# A nanobody against a TFIIB-type zinc ribbon-containing protein

The target was a TFIIB-type zinc ribbon-containing protein, possibly a single domain of it.

Target sequence: MGEAYLEVVLLRCPKCKNYIVEPSWLADLEQDIQCARCGKFFNSTRHQVSRRLLKFIVERERIEKVEFA

Starting nanobody: EVQLQASGGGLVQAGGSLRLSCAASGRTISRAPVAWFRQAPGKEREFVTAIIGSRDHASYTDSVKGRFTISRDNAKNTVYLEMNSLKPEDTAVYYCATPAVRGFIFVKNEDWYDYWGQGTQVTVSS

Predicted structure:
């Protein structure tokens, strides 16, 4: 049984207010991302709303459980 | 590139306490996973504990739960391991480690760590 962790960030598009979830390692790169709803490009580091750590239980190359840590 | 310096080891009587430090230079590790591993003579290196994420979640191997506490001081770019109620079986060289990049991390698997400090010897006498 393997424990793995991934932090995720909730972002909010500055134009259409759509919510986007990205891994923190991507969201924390200083880069523009494109809102899938309205097409607005915005800086991923400026529009972060919240973040949570996810814990994965992985067995035999399968994700068996995901929970908040 | 990051360099890690582990320190704080020593000789202590069973039941005693030590605090290890893992100081980082070259880049900030304030949100990076950082782990401690240890290796006793003749044994494979084993996971002890890790501090994970922006809210400092801690994971511990069962044999140290309740006795060891991992923490970090972001102002000093340093991770600490407070070791209490030490036992002779805690005798080992202790290493700190961090991955080159963040992401999906199997924190107990040493292969996911790219940068390793030099070890610091902890010896617990009975």
């Amino acid at each position: 049984m393997g424990e793995a962790y991934l932090e995720v960030v909730l972002l909010r598009c500055p134009k259409c207010k759509n919510y986007i979830v990205e891994p923190s390692w991507l969201a924390d790169l200083e880069q523009d991302i494109q809102c899938a709803r309205c097409g607005k490009f915005f800086n991923s580091t400026r529009h972060q709303v919240s973040r949570r750590l996810l814990k994965f239980i992985v067995e035999r190359e399968r994700i068996e459980k995901v929970e908040f840590a | 590139e990051v360099q890690l310096q582990a320190s704080g080891g020593g000789l202590v009587q069973a039941g005693g306490s030590l605090r290890l430090s893992c100081a980082a230079s070259g880049r900030t590790i304030s949100r990076a996973p950082v782990a401690w591993f240890r290796q006793a003579p003749g044994k494979e290196r084993e996971f002890v504990t890790a501090i994970i994420g922006s809210r400092d979640h801690a994971s511990y191997t069962d044999s140290v739960k309740g006795r060891f506490t991992i923490s970090r001081d972001n102002a000093k770019n340093t991770v600490y391991l407070e070791m209490n109620s030490l036992k002779p079986e805690d005798t080992a060289v202790y290493y700190c480690a961090t991955p080159a990049v963040r992401g999906f991390i199997f924190v107990k698997n040493e292969d996911w760590y790219d940068y390793w400090g030099q070890g610091t010897q902890v010896t617990v006498s009975s």

Numbering runs sequentially along each chain and follows no antibody scheme. All structures and binding outcomes here were computed, and none was measured.

The starting binder laid CDR3 along the target's N-terminal strand, with a backbone-to-backbone hydrogen bond from Ile105 to target Tyr5. Binder Phe104 rested on target Ala4 and Phe56, Phe106 on Gly2, Glu3, Ala4 and Val58, and Val107 on Tyr5. In CDR2, Ile52 and His57 both met target Tyr5 and Leu53, while Ser54 hydrogen-bonded to target Glu7. Salt bridges joined binder Arg31 to target Asp28 and binder Lys108 to target Glu3.

Each variant was built on the reference, the best design at that point, and compared with it. Swaps always refer to the binder.

## CDR2 and CDR3 on the target's strands

The variant with p.Arg55Tyr and p.Phe104Leu was predicted to bind tighter than the start and became the reference. In CDR2, Arg55 had only grazed target Arg51, whereas tyrosine lay against it, plausibly replacing charge repulsion with a favorable ring contact. Leu104 kept phenylalanine's contacts with target Ala4 and Phe56. Neither swap could be credited alone.

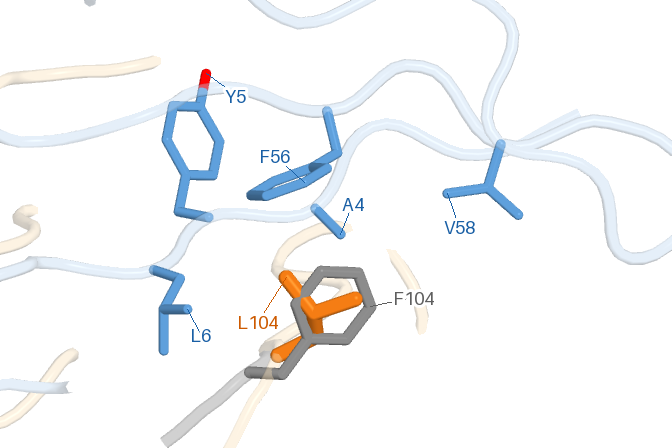
The p.Phe104Leu swap near target Ala4 and Phe56, with the old side chain gray, the new one orange and target residues blue. Here and below, any dashes link polar atoms that lie close in one sampled model; the description keeps to bonds found in a majority of the models.

Modelling suggested that p.His57Phe with p.Val107Pro had little effect on recognition, so the reference stayed. Either ring at binder position 57 met target Tyr5, Leu53 and Ala69, and proline sat on Tyr5 as valine had.

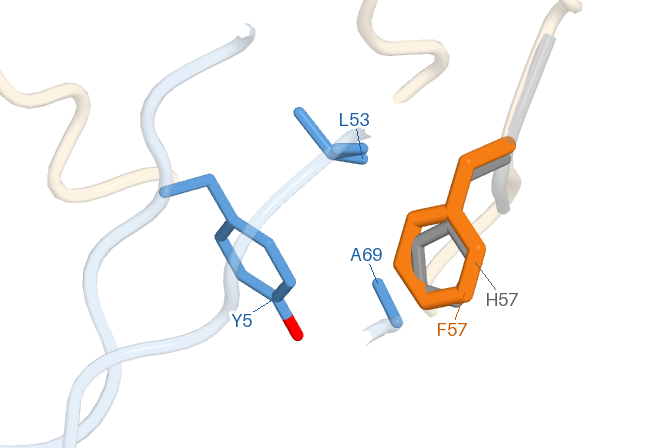
The p.His57Phe swap with target Tyr5, Leu53 and Ala69.

With p.Arg102Gly, p.Gly103Ala and p.Leu104Tyr in CDR3, predicted affinity was lower, and the swaps were dropped. Glycine gave up arginine's contact with Trp25 on a target helix, although Ala103 now settled against that ring. Tyr104 only brushed target Ala4, Tyr5 and Leu6, losing leucine's hold on Phe56. The added methyl group apparently could not offset these losses.

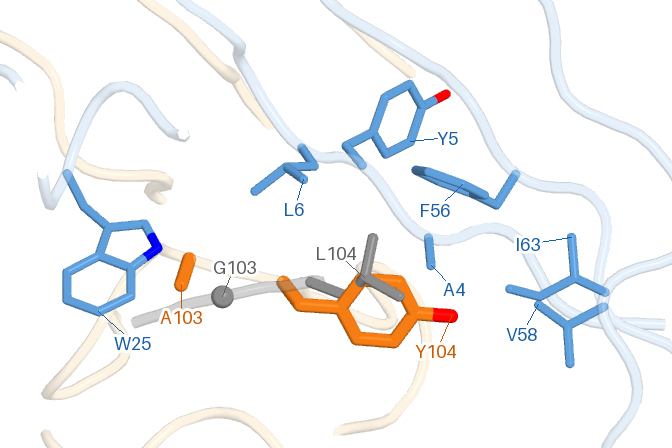
The p.Leu104Tyr and p.Gly103Ala swaps near target Ala4, Trp25 and Phe56.

Against the reference, p.His57Phe, p.Ile105Tyr and p.Val107Pro were predicted to make a better binder, and all three were carried forward. Since the other two had been neutral as a pair, Tyr105 made the difference in this background. The contacts did not show why: it kept isoleucine's backbone bond to target Tyr5, and positions 57 and 107 kept their partners.

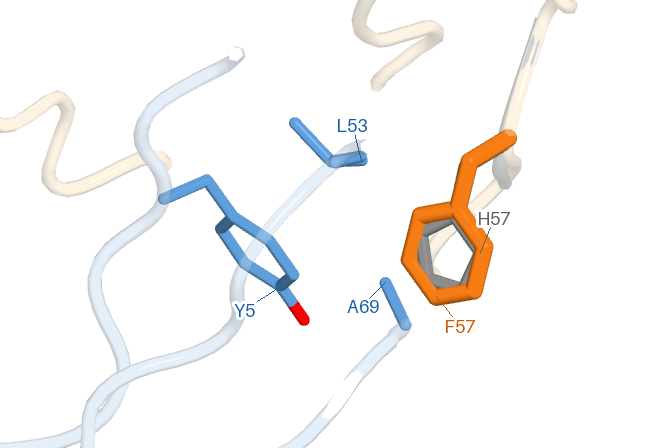
The p.His57Phe swap beside target Tyr5, Leu53 and Ala69.

The p.Tyr55Lys and p.Val101Trp variant was predicted to bind about as well as the reference, which stood. Lysine only skimmed target Glu7 and Arg51, and neither residue at binder position 101 touched the target consistently. Losing the tyrosine contact at little cost cautioned against treating it as essential.

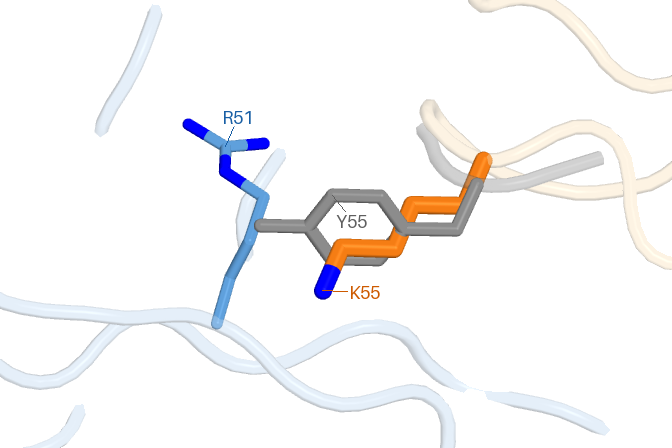
The p.Tyr55Lys swap with target Arg51.

## CDR1 and the hydrophobic contacts of CDR3

Modelling suggested that p.Arg31Trp, p.Leu104Tyr and p.Tyr105Leu together greatly hindered recognition, and they were discarded. Tryptophan in CDR1 lost the salt bridge to target Asp28 and found no lasting contact. Tyr104 met target Leu6 and Phe56 in place of Ala4 and Phe56, while Leu105 preserved the backbone bond. The missing charge pair was a plausible contributor, though it was not isolated.

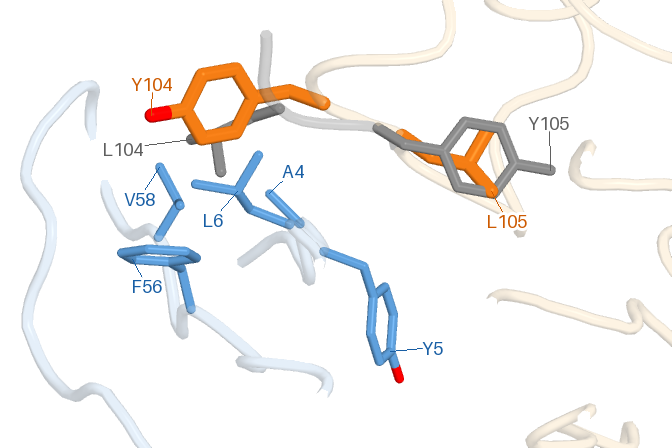
The p.Leu104Tyr and p.Tyr105Leu swaps near target Ala4, Tyr5, Leu6 and Phe56.

Once p.Leu104Val and p.Pro107Gly were introduced, predicted affinity fell sharply, and the reference stayed. The variant could not be placed reliably on the target, so its contacts were unknown. Valine may have been too short to reach target Ala4 and Phe56, and glycine may have loosened the loop over Tyr5.

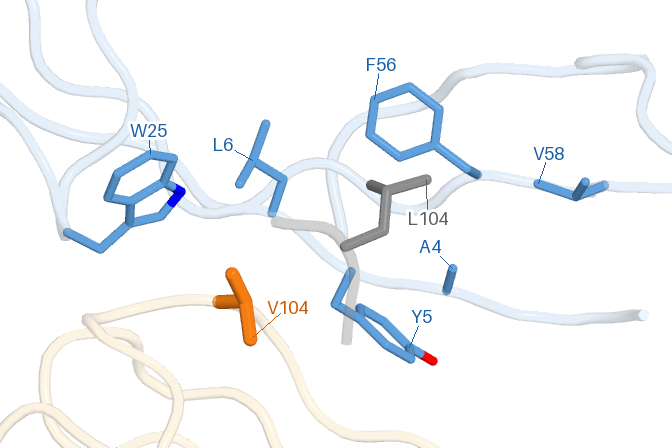
The p.Leu104Val swap near target Ala4 and Phe56, with the variant laid onto the earlier design's pose.

The combination of p.Phe57His, p.Tyr105Ile and p.Phe106Gly was predicted to leave a much poorer binder and was set aside. His57 kept its partners, Ile105 kept the backbone bond and leaned on target Tyr5, and binder Leu104 gained target Leu6. Gly106, however, lost phenylalanine's cover of target Ala4 and Val58, only grazing Glu3 and Ala4. Uncovering that nonpolar patch probably compounded the removal of Tyr105.

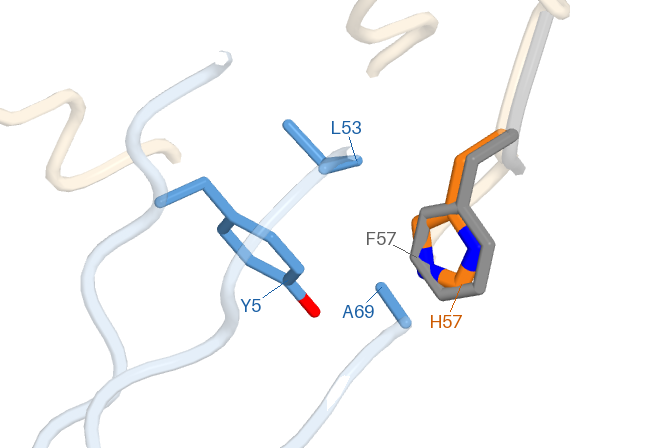
The p.Phe57His swap with target Tyr5, Leu53 and Ala69.

## The CDR2 turn and the length of CDR3

The p.Gly53Tyr and p.Tyr105Phe variant was predicted to bind far more weakly and was not kept. Glycine had hardly touched target Glu7, while tyrosine pressed on target Glu7 and Leu53. Neighboring binder Ser54 lost its backbone bond to Glu7 and a hydrogen bond it had been making to target Arg51, suggesting that the bulk disturbed the turn. Phe105 retained the backbone bond to target Tyr5.

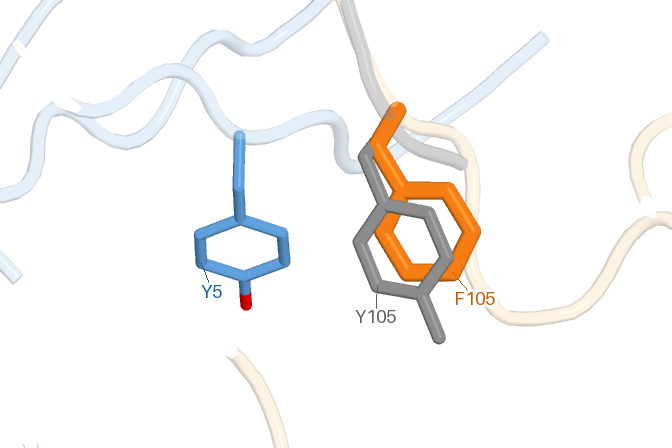
The p.Tyr105Phe swap with target Tyr5.

Modelling suggested that p.Trp112Glu enhanced recognition, and this variant became the reference. Neither side chain at this CDR3 position made lasting contact with the target. An effect on loop shape or overall charge was possible, but the contacts offered no explanation.

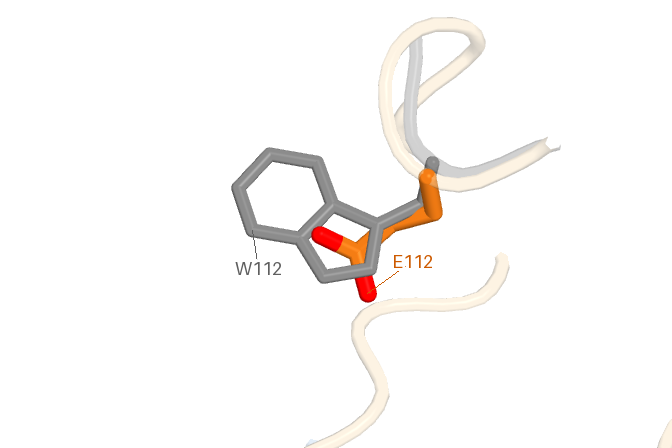
The p.Trp112Glu swap, with no target residue close enough to be drawn.

With p.Gly103Asn and p.Leu104Ile, predicted affinity was much lower, and the reference held. Asn103 rested on target Trp25, which glycine had only brushed, but binder Arg102 lost that ring. Ile104 left target Ala4 and Phe56 and just grazed Tyr5. Binder Ile52 also lost target Leu53, while Tyr105 gained target Leu6 and Phe106 gained Glu3. Such widespread changes suggested that the binder had shifted to a less favorable position.

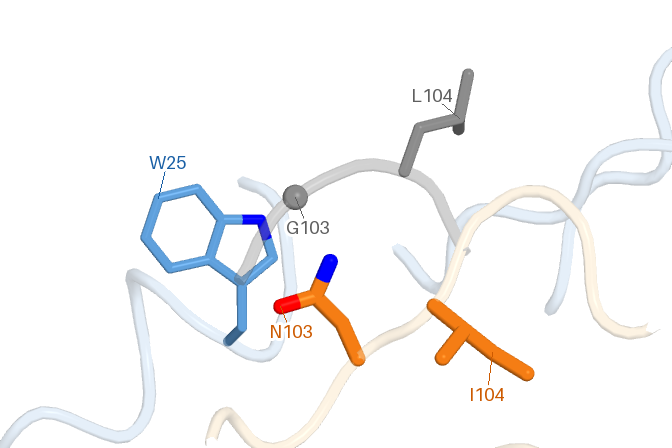
The p.Leu104Ile and p.Gly103Asn swaps with target Trp25, the old binder laid onto the new pose.

## CDR2 against target Glu7, Arg51 and Leu53

Alone, p.Phe57His was predicted to leave the binder essentially unchanged, so Phe57 stayed. Histidine met the same target Tyr5, Leu53 and Ala69, suggesting that a flat ring mattered more here than its polarity.

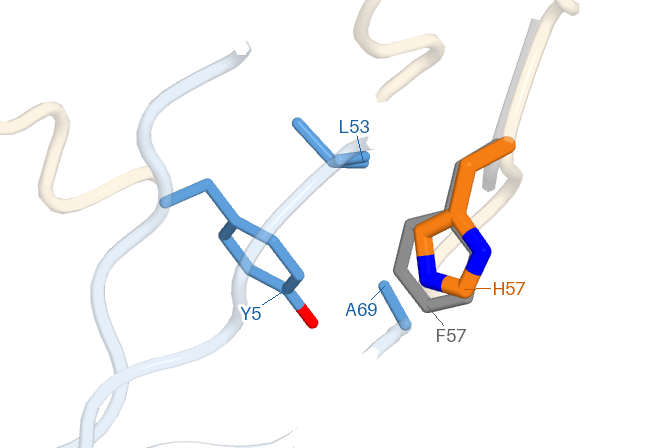
The p.Phe57His swap against target Tyr5, Leu53 and Ala69.

The p.Ser54Glu and p.Tyr55Trp variant was predicted to bind far more weakly and was dropped. Glu54 kept the backbone bond to target Glu7 and formed a salt bridge with Arg51, but it gave up serine's side-chain hydrogen bonding and brought a negative charge close to Glu7. Trp55 lay on Arg51 as tyrosine had, and binder Leu104 gained target Tyr5. Repulsion or crowding may have outweighed the new charge pair.

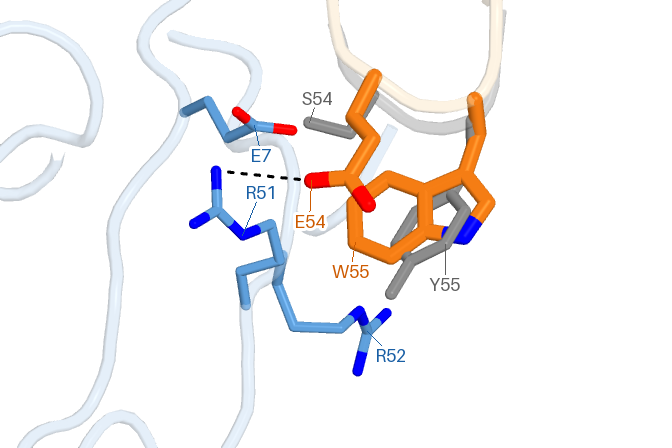
The p.Ser54Glu and p.Tyr55Trp swaps near target Glu7 and Arg51.

Modelling suggested that p.Phe57Tyr did not appreciably affect recognition, and the reference remained. The ring still covered target Tyr5, Leu53 and Ala69, and its hydroxyl added no new partner.

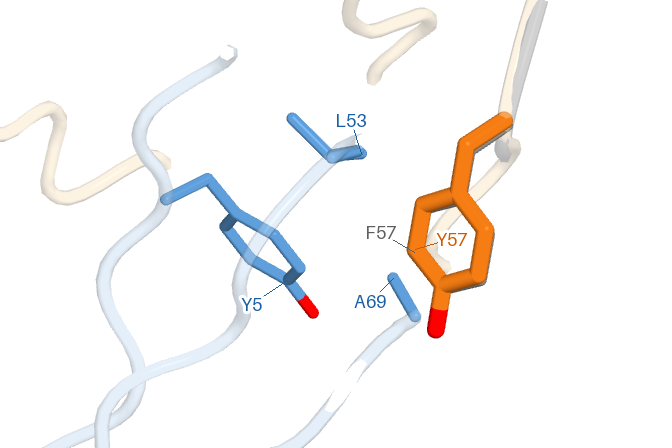
The p.Phe57Tyr swap with target Tyr5, Leu53 and Ala69.

Once p.Phe57Leu and p.Arg102Leu were in the sequence, predicted affinity dropped steeply, and both were discarded. Leu57 kept target Tyr5 but lost Leu53 and Ala69. Leu102 only skimmed target Trp25, where arginine's long, flat-ended side chain had rested. Binder Leu104 gained target Tyr5, which apparently did not make up for the lost reach at the two sites.

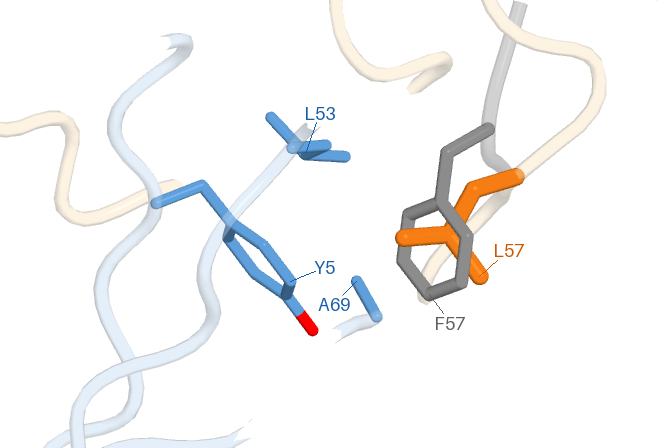
The p.Phe57Leu swap with target Tyr5, Leu53 and Ala69.

## Both loops around target Tyr5

Together, p.Tyr55Phe, p.Leu104Val and p.Phe106Val were predicted to make a much poorer binder, so the reference stood. No dependable binding position emerged. Position 55 merely lost a hydroxyl beside target Arg51, so shortening both side chains that had covered target Ala4, Phe56 and Val58 seemed the likelier cause.

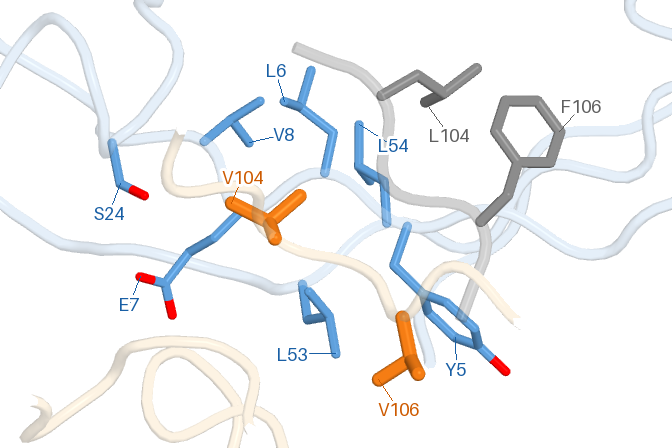
The p.Leu104Val and p.Phe106Val swaps near target Tyr5, Leu6 and Glu7, with the variant laid onto the earlier design's pose.

The p.Ile52Trp and p.Ser54Tyr variant was predicted to bind far more weakly and was not adopted. Its placement was also too uncertain to read contacts from. Two large rings may not have fitted where isoleucine had met target Tyr5 and Leu53 and serine had bonded to Glu7 and Arg51.

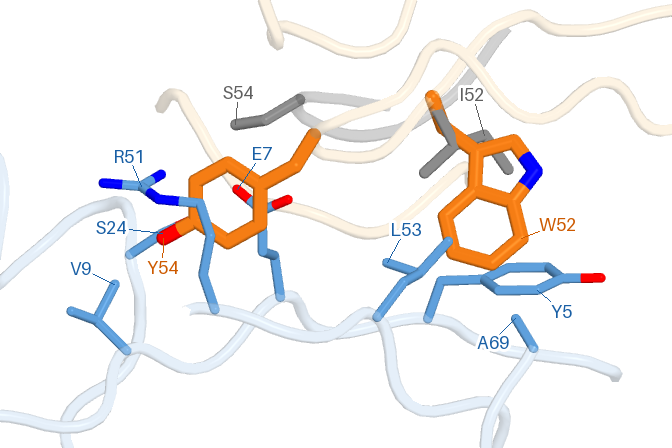
The p.Ile52Trp and p.Ser54Tyr swaps near target Tyr5, Glu7, Arg51 and Leu53, with the variant laid onto the earlier design's pose.

Modelling suggested that p.Pro107Val hindered recognition, so proline stayed. Valine still touched target Tyr5, binder Phe106 gained target Met1, and binder Lys108 regained its salt bridge to Glu3, but binder Arg102 lost target Trp25. Proline may have held CDR3 in a useful shape in this background, although it had shown no benefit when paired earlier with p.His57Phe.

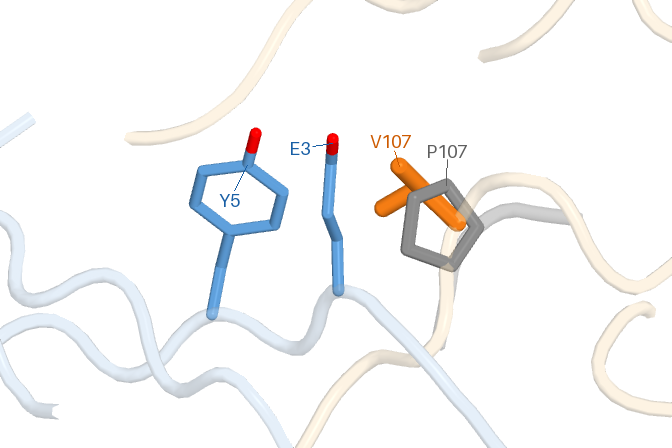
The p.Pro107Val swap with target Glu3 and Tyr5.

## The whole interface

The best design carried p.Arg55Tyr, p.His57Phe, p.Phe104Leu, p.Ile105Tyr, p.Val107Pro and p.Trp112Glu. It was predicted to bind far better than the start, with a confidently modelled interface.

Final nanobody: EVQLQASGGGLVQAGGSLRLSCAASGRTISRAPVAWFRQAPGKEREFVTAIIGSYDFASYTDSVKGRFTISRDNAKNTVYLEMNSLKPEDTAVYYCATPAVRGLYFPKNEDEYDYWGQGTQVTVSS

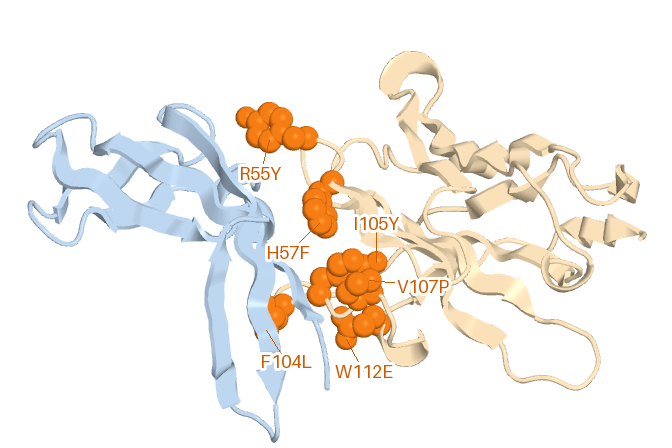
The final complex, with the target pale blue, the binder pale orange and side chains that differ from the start as orange spheres.

The predictions favored a CDR3 that bonded to the backbone of target Tyr5, with tyrosine at binder position 105 and proline at 107. Leu104 and Phe106 covered the nonpolar patch of target Ala4, Phe56 and Val58. Binder Arg102 rested on target Trp25, Arg31 paired with target Asp28, and glutamate was preferred to tryptophan at 112, away from the target.

In CDR2, the predictions favored Ile52 and an aromatic ring at 57 over target Tyr5 and Leu53, with histidine, phenylalanine and tyrosine serving about equally. Small Gly53 and Ser54 suited the space by target Glu7 and Arg51, while position 55 appeared more tolerant.

The changes to avoid, all inferred from combined swaps, were added bulk at 52 to 54, negative charge at 54, leucine at 57, larger residues at 103, valine, isoleucine or tyrosine at 104, a small residue at 106, and loss of Arg31 or Arg102.